# Designing a minibinder for an ALOG domain

The target is an ALOG domain-containing protein from Mesangiospermae.

Target sequence: AGGSSGGGGASSSAGGGGTPQTPSRYEAQKRRDWNTFGQYLRNHRPPLSLAQCSGAHVLEFLRYLDQFGKTKVHTASCPFFGHPNPPAPCPCPLRQAWGSLDALVGRLRAAFEEHGGRPESNPFAARAVRLFLREVREHQARARGVSYEKKKRSR

Starting binder sequence: SEERDRLVARIRARWKNSPDPKVRKVYDSMSPEEARSYVIGALPLYEGIQEMREGPPTLAGLIAFANFHLSNLVKRKEAQQ

Co-folded model of the target and the binder:
């Protein structure tokens, strides 16, 4: 139906969907990340336009990603199946942690501006988002036993 | 497809029979078409999220994601009141 409704096809097919070389891994990831954020906006109730998007919406989106990237994906027989914030551990498999949430947000920040967003109102650059990323980074560093990474660079 | 329709129906049944009365109330306030559309919209979102996480999509993960997706709608409706 409207799945090809000009989003991915409009700009790239007009300029030639094939550069002389394939898009880099970075460009491919950025395109997929942006399309996924677009799905989040379209499926939000009420639907969100990009102009309406704020740091709070970005944090909600990141919680979707963080919720299922850092926690167990419960089996149907698990007492916590479908529970967004389980109170106790269980034997369900742990799904992969984020490789680099900073890099992911950086790609979305760049994509926002590439799609006509104004840098001064970029929700992916909002202070609340930067603070959240710092907390995640510190948590990951502690889990790896590297606790000083934030301190050596934050000044 | 028939497989997708069965999956959507399975997710909607879990919403309808959720042990959380707030979830049941929000689900019951949706028309069947709204509920179907909300579940269907969640499928490509979940797949995109799994690609971003470089993780495999699984049935258990999709069901957990769909429940989380609905729980956010419940929270938004509570904030309206």
């Amino acid at each position: 139906a409207g799945g090809s409704s000009g989003g991915g096809g409009a700009s790239s097919s007009a300029g030639g969907g094939g550069t002389p070389q394939t898009p880099s891994r970075y460009e491919a990831q950025k395109r997929r990340d942006w399309n996924t954020f677009g799905q989040y906006l379209r499926n939000h109730r009420p639907p969100l336009s990009l102009a309406q998007c704020s740091g709070a919406h970005v944090l909600e989106f990141l919680r979707y990603l963080d919720q299922f990237g850092k926690t167990k994906v419960h089996t149907a027989s698990c007492p916590f199946f479908g529970h967004p914030n389980p109170p106790a551990p269980c034997p369900c498999p742990l799904r992969q942690a984020w490789g680099s949430l900073d890099a992911l947000v950086g790609r979305l920040r760049a994509a926002f501006e590439e799609h006509g967003g104004r840098p001064e109102s970029n929700p992916f650059a909002a202070r609340a988002v930067r603070l959240f990323l710092r907390e995640v980074r510190e948590h990951q560093a502690r889990a790896r036993g590297v606790s000083y990474e934030k301190k050596k660079r934050s000044r | 497809s028939e497989e997708r329709d069965r999956l959507v129906a399975r997710i909607r049944a879990r919403w309808k029979n959720s042990p959380d009365p707030k979830v049941r109330k929000v689900y019951d306030s949706m028309s069947p078409e709204e509920a179907r559309s909300y579940v269907i919209g969640a499928l490509p979102l979940y797949e995109g999220i799994q690609e971003m996480r470089e993780g495999p999509p699984t049935l258990a993960g999709l069901i957990a994601f769909a429940n989380f997706h609905l729980s956010n709608l419940v929270k938004r409706k509570e904030a309206q009141q």

All structures and effects described here come from computation, not from experiment.

## The binder's helix 3 and positions beyond it

Round 1. What happens when the binder takes Leu45Tyr and Ile63Tyr together? Leu45, in helix 3, rests against the target's Gln39, Tyr40 and Tyr64, while Ile63, in helix 4, makes no lasting contact.

Result: a large predicted loss, with no reliable binding pose. Tyrosine may be too bulky at 45, but the changes cannot be separated.

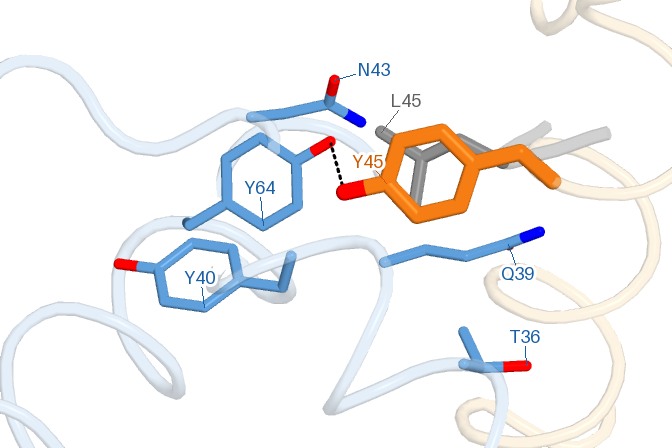
Leu45Tyr with target Gln39, Tyr40 and Tyr64; close-ups show the old side chain in gray, the new in orange and target residues in blue. In every panel, a dashed line is a polar contact in that particular model; the discussion ignores those that don't recur across predictions.

Round 2. How about Arg14Glu with Pro44Lys? Arg14, in helix 1, has no regular partner on the target; Pro44, in helix 3, lies against target Gln39.

Result: a predicted gain, making this the parent sequence. Glu14 is also unpartnered, and Lys44 only grazes Gln39, so contacts do not explain it. Removing proline may steady the helix, though either change could be responsible.

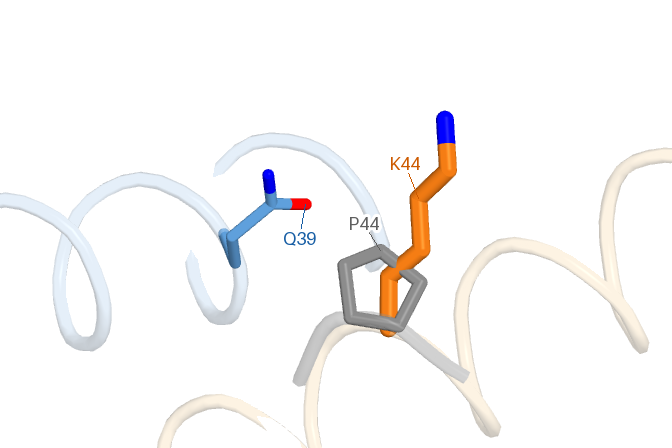
Pro44Lys with target Gln39.

Round 3. What does Leu45Gly do, removing the side chain that meets target Gln39, Tyr40 and Tyr64?

Result: the predicted loss is large. The binder shifts, and Gly45 merely brushes target Thr36 and Gln39. Leucine probably anchors the helix by covering the target's tyrosines, which glycine cannot do.

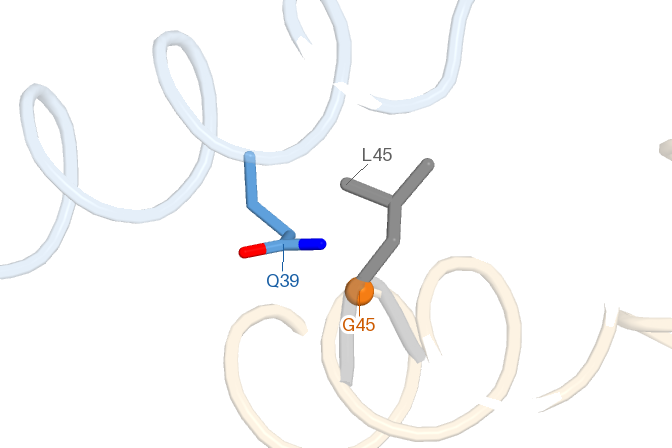
Leu45Gly with target Gln39, the old binder overlaid on the new pose.

## The far end of helix 3

Round 4. What follows from Arg53His? Arg53 hydrogen-bonds to the backbone of target Phe68 and leans on that residue and on the similarly charged Lys70.

Result: essentially no predicted change, so the parent sequence stays. His53 hydrogen-bonds to target Gln96 instead. This bond and reduced charge repulsion may offset the lost contacts.

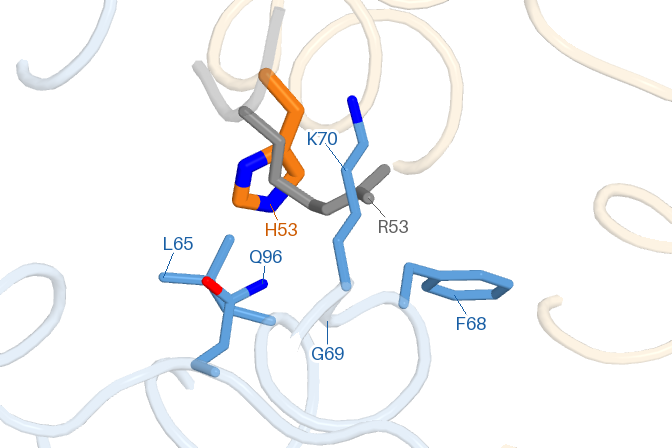
Arg53His with target Phe68, Lys70 and Gln96.

Round 5. How do Met52Trp and Ser71Gln fare? Met52 nestles among target Asp33, Thr36, Phe61, Leu65 and Leu104; Ser71, in helix 4, has no stable contact.

Result: a predicted loss. Trp52 keeps only Leu65 and Leu104, Gln71 finds no partner, and binder Glu54 loses its salt bridge to target Arg32. A rigid ring may fit this site less well than flexible methionine.

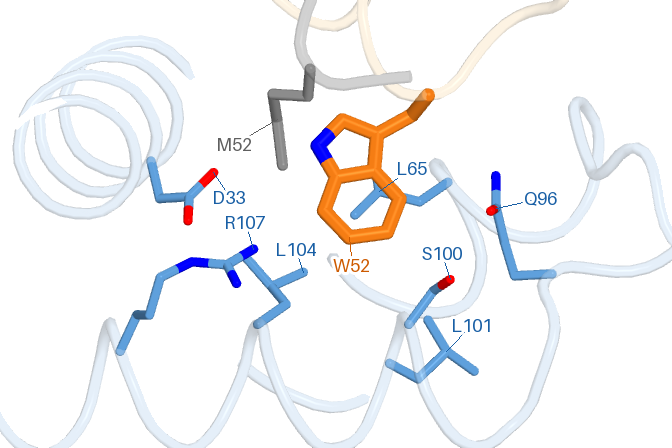
Met52Trp with target Asp33, Leu65 and Leu104, the old binder overlaid on the new pose.

Round 6. And if Ser71Gln is paired with Glu51Tyr? Glu51 only skims target Arg32.

Result: the prediction is about level, and neither change is kept. Tyr51 settles against Arg32 without evident benefit, and Gln71 remains unengaged. Its apparent harmlessness points to Trp52 as the problem in round 5.

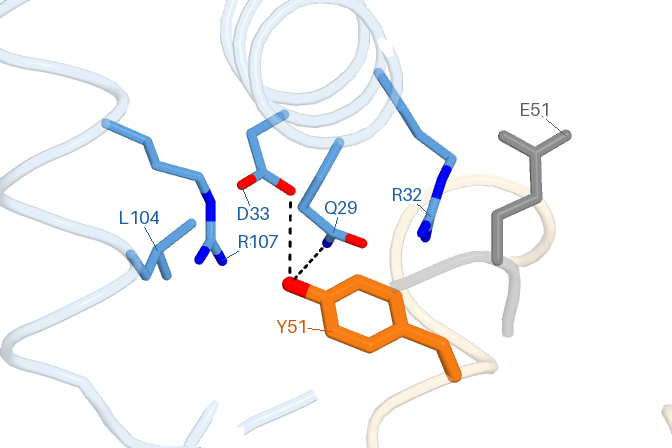
Glu51Tyr with target Arg32, the old binder overlaid on the new pose.

## Along the face of helix 3

Round 7. What comes of Tyr38Trp with Gly41Tyr? Early in helix 3, Tyr38 lies against target Arg45, and the backbone of Gly41 hydrogen-bonds to target Asn43.

Result: no dependable pose emerges, a large predicted loss. Glycine allows a close approach that tyrosine could block, although Trp38 may contribute too.

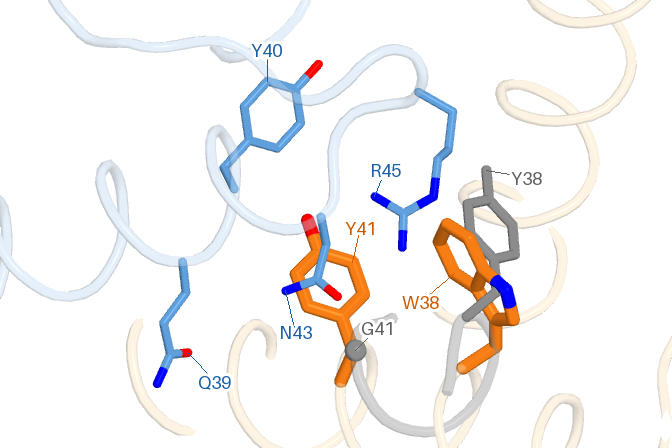
Tyr38Trp and Gly41Tyr with target Asn43 and Arg45.

Round 8. What about Tyr38Asp with Met52Leu? These replace the ring beside target Arg45 and the methionine reaching target Phe61, Leu65 and Leu104.

Result: a large predicted loss. Asp38 forms a salt bridge with Arg45, but Leu52 meets only target Arg32, Asp33 and Thr36. The charge pair may not repay the lost hydrophobic burial, though neither change is tested alone.

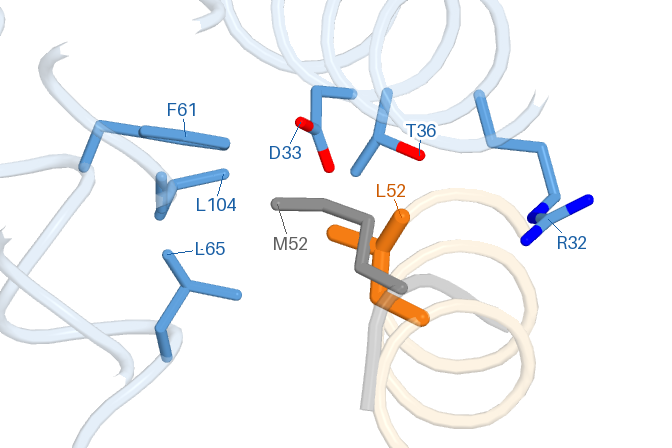
Met52Leu with target Thr36, Phe61, Leu65 and Leu104.

Round 9. How does the design respond to Gln50Tyr? Gln50, in helix 3, has only glancing contact with target Phe68.

Result: the predictions show a large loss. Tyr50 holds no contact, while binder Gly48 loses its backbone hydrogen bond to target Thr36 and binder Glu54 its salt bridge to Arg32. The effect seems indirect, and its cause is unclear.

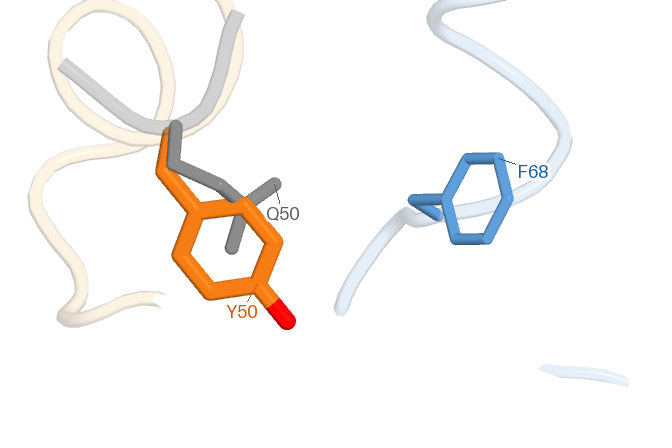
Gln50Tyr with target Phe68.

## Around the target's Tyr64 and Phe68

Round 10. What does Phe65Ile do? The binder's Phe65, in helix 4, presses against target Tyr64 and Phe68.

Result: a large predicted loss. Ile65 touches the same rings, but other contacts go, including binder Asn72's hydrogen bond to Tyr64. Isoleucine branches next to the backbone, which may disturb how the helix sits.

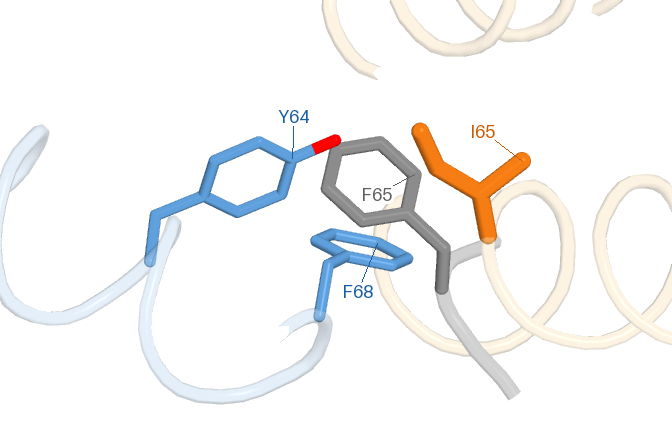
Phe65Ile with target Tyr64 and Phe68.

Round 11. What if Phe65Leu comes with Tyr38Lys? The old rings meet target Tyr64 and Phe68, and target Arg45, respectively.

Result: the predicted loss is large, and the binder cannot be placed with confidence. Lys38 could repel Arg45, but this round alone cannot assign the cause.

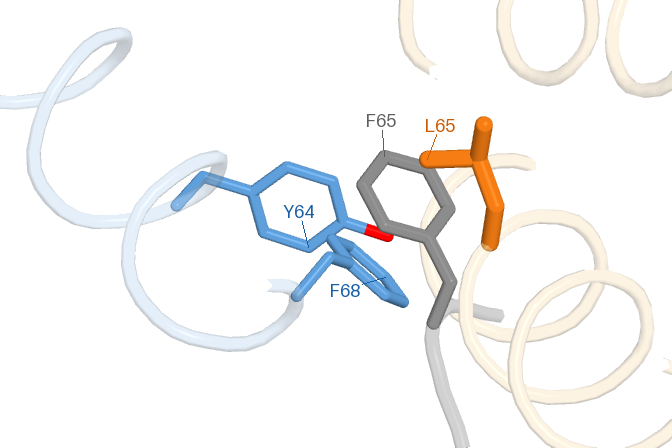
Phe65Leu with target Tyr64 and Phe68.

Round 12. What is the effect of Ile49Thr? Ile49, midway along helix 3, sits on target Tyr64 and Leu65.

Result: a large predicted loss follows. Thr49 keeps Leu65 but lets go of Tyr64, despite new polar contacts from binder Glu51. Smaller and more polar, threonine probably covers this hydrophobic patch poorly.

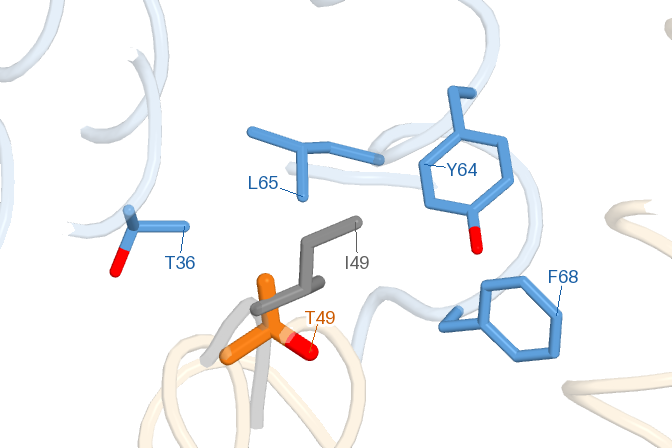
Ile49Thr with target Tyr64 and Leu65.

## The polar edges and the middle of the interface

Round 13. How does Arg76Met fare? Arg76, in helix 4, hydrogen-bonds to target His44 and the backbone of Arg45, and forms a salt bridge with Glu60.

Result: a predicted loss. Met76 simply rests on target Arg45. It offers similar reach, but lacks the charge and hydrogen-bond donors that this site appears to reward.

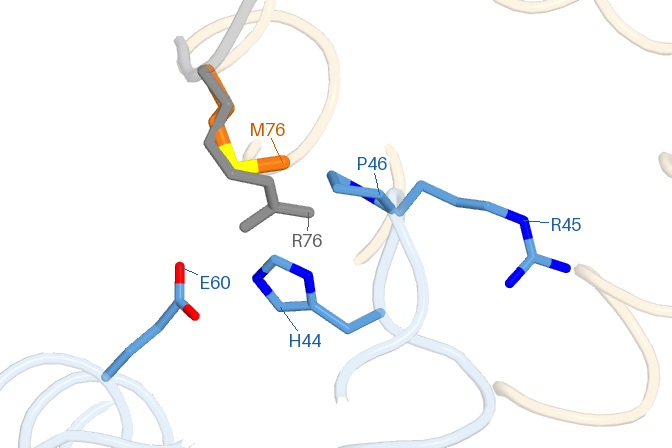
Arg76Met with target His44, Arg45 and Glu60.

Round 14. What happens with Gly41Leu and Glu54Tyr? Gly41 bonds through its backbone to target Asn43; Glu54, in the loop after helix 3, makes salt bridges with target Arg25 and Arg32.

Result: a large predicted loss, leaving no trustworthy pose. Crowding at 41 would agree with round 7, but removing the acid at 54 could also matter.

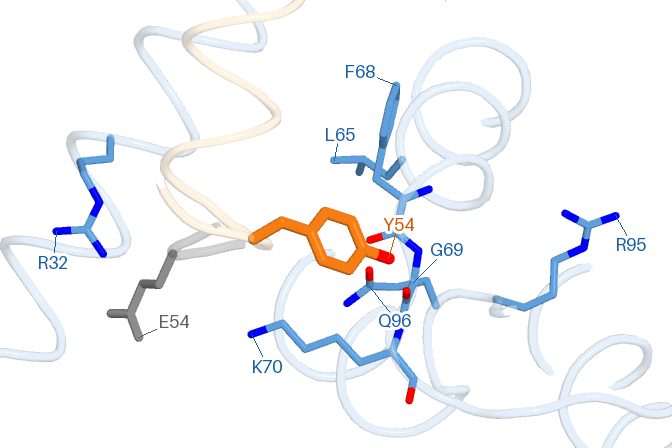
Glu54Tyr with target Arg32 and Phe68, the variant overlaid on the earlier design's pose.

Round 15. What about Ile49Asp, at the position that covers target Tyr64 and Leu65?

Result: the model finds no convincing pose, and the predicted loss is large. Burying a charge against hydrophobic groups is costly, which fits the inference from threonine that this position needs a nonpolar side chain.

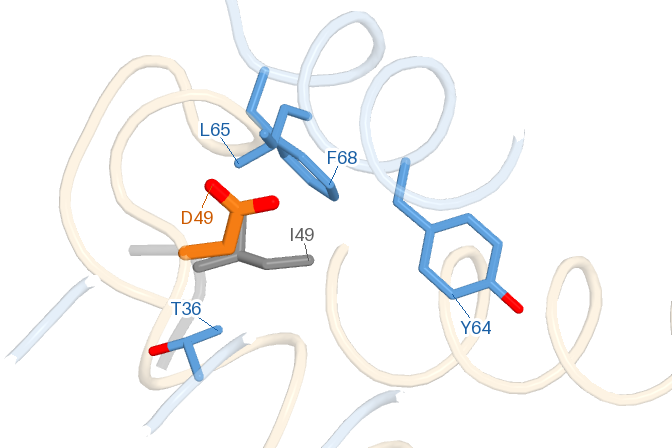
Ile49Asp with target Tyr64 and Leu65, the variant overlaid on the earlier design's pose.

Round 16. How do Glu54Ile and Asn72Phe behave together? Glu54 pairs with target Arg25 and Arg32, while Asn72, in helix 4, touches and hydrogen-bonds to target Tyr64.

Result: a large predicted loss. Ile54 lies on target Phe68 and Phe72 on target Glu60 and Tyr64, but the old polar links vanish. The added packing seems a poor exchange, though each change's share is unknown.

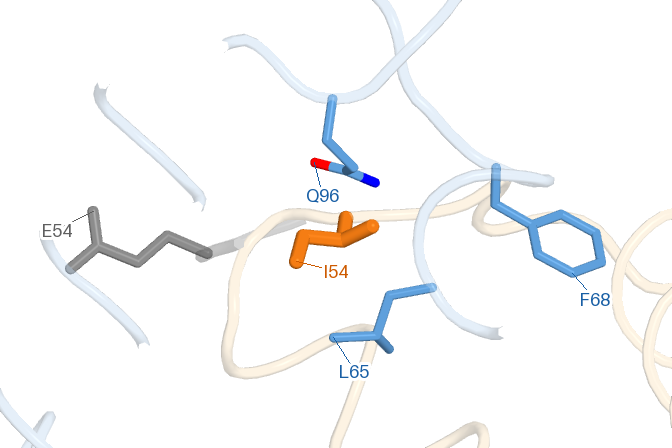
Glu54Ile with target Leu65, Phe68 and Gln96, the old binder overlaid on the new pose.

Round 17. What does Phe65Leu do alone, replacing the binder ring that meets target Tyr64 and Phe68?

Result: a predicted gain, and a new parent sequence. Leu65 keeps both partners; binder Ser37 gains a hydrogen bond to target Arg45, while Glu54 gives up target Arg25. Leucine suits helices better than isoleucine and is smaller than phenylalanine, so it may seat more comfortably. The loss in round 11 now points to Tyr38Lys.

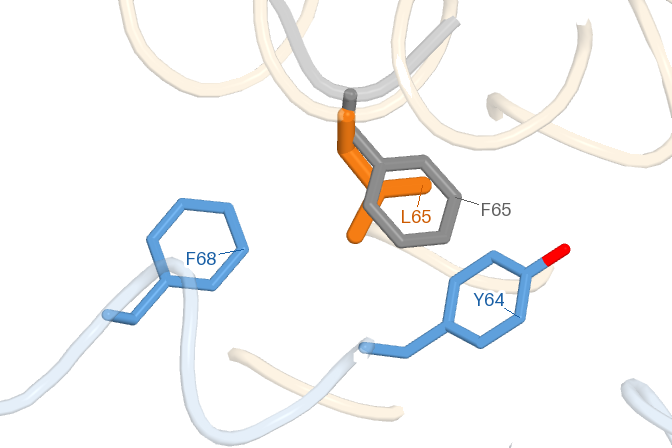
Phe65Leu with target Tyr64 and Phe68.

## The whole interface

The best design carries Arg14Glu, Pro44Lys and Phe65Leu. It shows a large predicted gain over the start, with a confidently modelled interface.

Final binder sequence: SEERDRLVARIRAEWKNSPDPKVRKVYDSMSPEEARSYVIGALKLYEGIQEMREGPPTLAGLIALANFHLSNLVKRKEAQQ

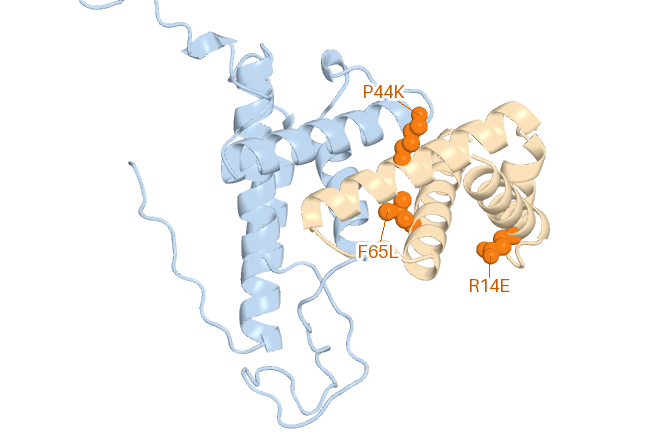
The final complex, with the target pale blue, the binder pale orange and the side chains that differ from the start as orange spheres.

The predictions favor a hydrophobic centre: binder Leu45, Ile49 and Leu65 around target Tyr64, and a long, flexible Met52 reaching target Phe61, Leu65 and Leu104. Shape matters, since leucine outperforms both phenylalanine and isoleucine at binder position 65. The binder's untested Phe68 and His69 also engage target Tyr64.

At the edges, they favor binder Arg76 beside target His44 and Glu60. Mostly on the evidence of paired changes, they also favor keeping binder Tyr38 against target Arg45, a tiny Gly41 by Asn43, an acidic Glu54 near Arg32 and a polar Asn72 at Tyr64. Binder positions 51, 53 and 71 appear more tolerant.

The predictions argue against glycine at binder position 45, polar or charged groups at 49, tyrosine at 50 and, less certainly, bulk at 41, tryptophan at 52 or a positive charge at 38.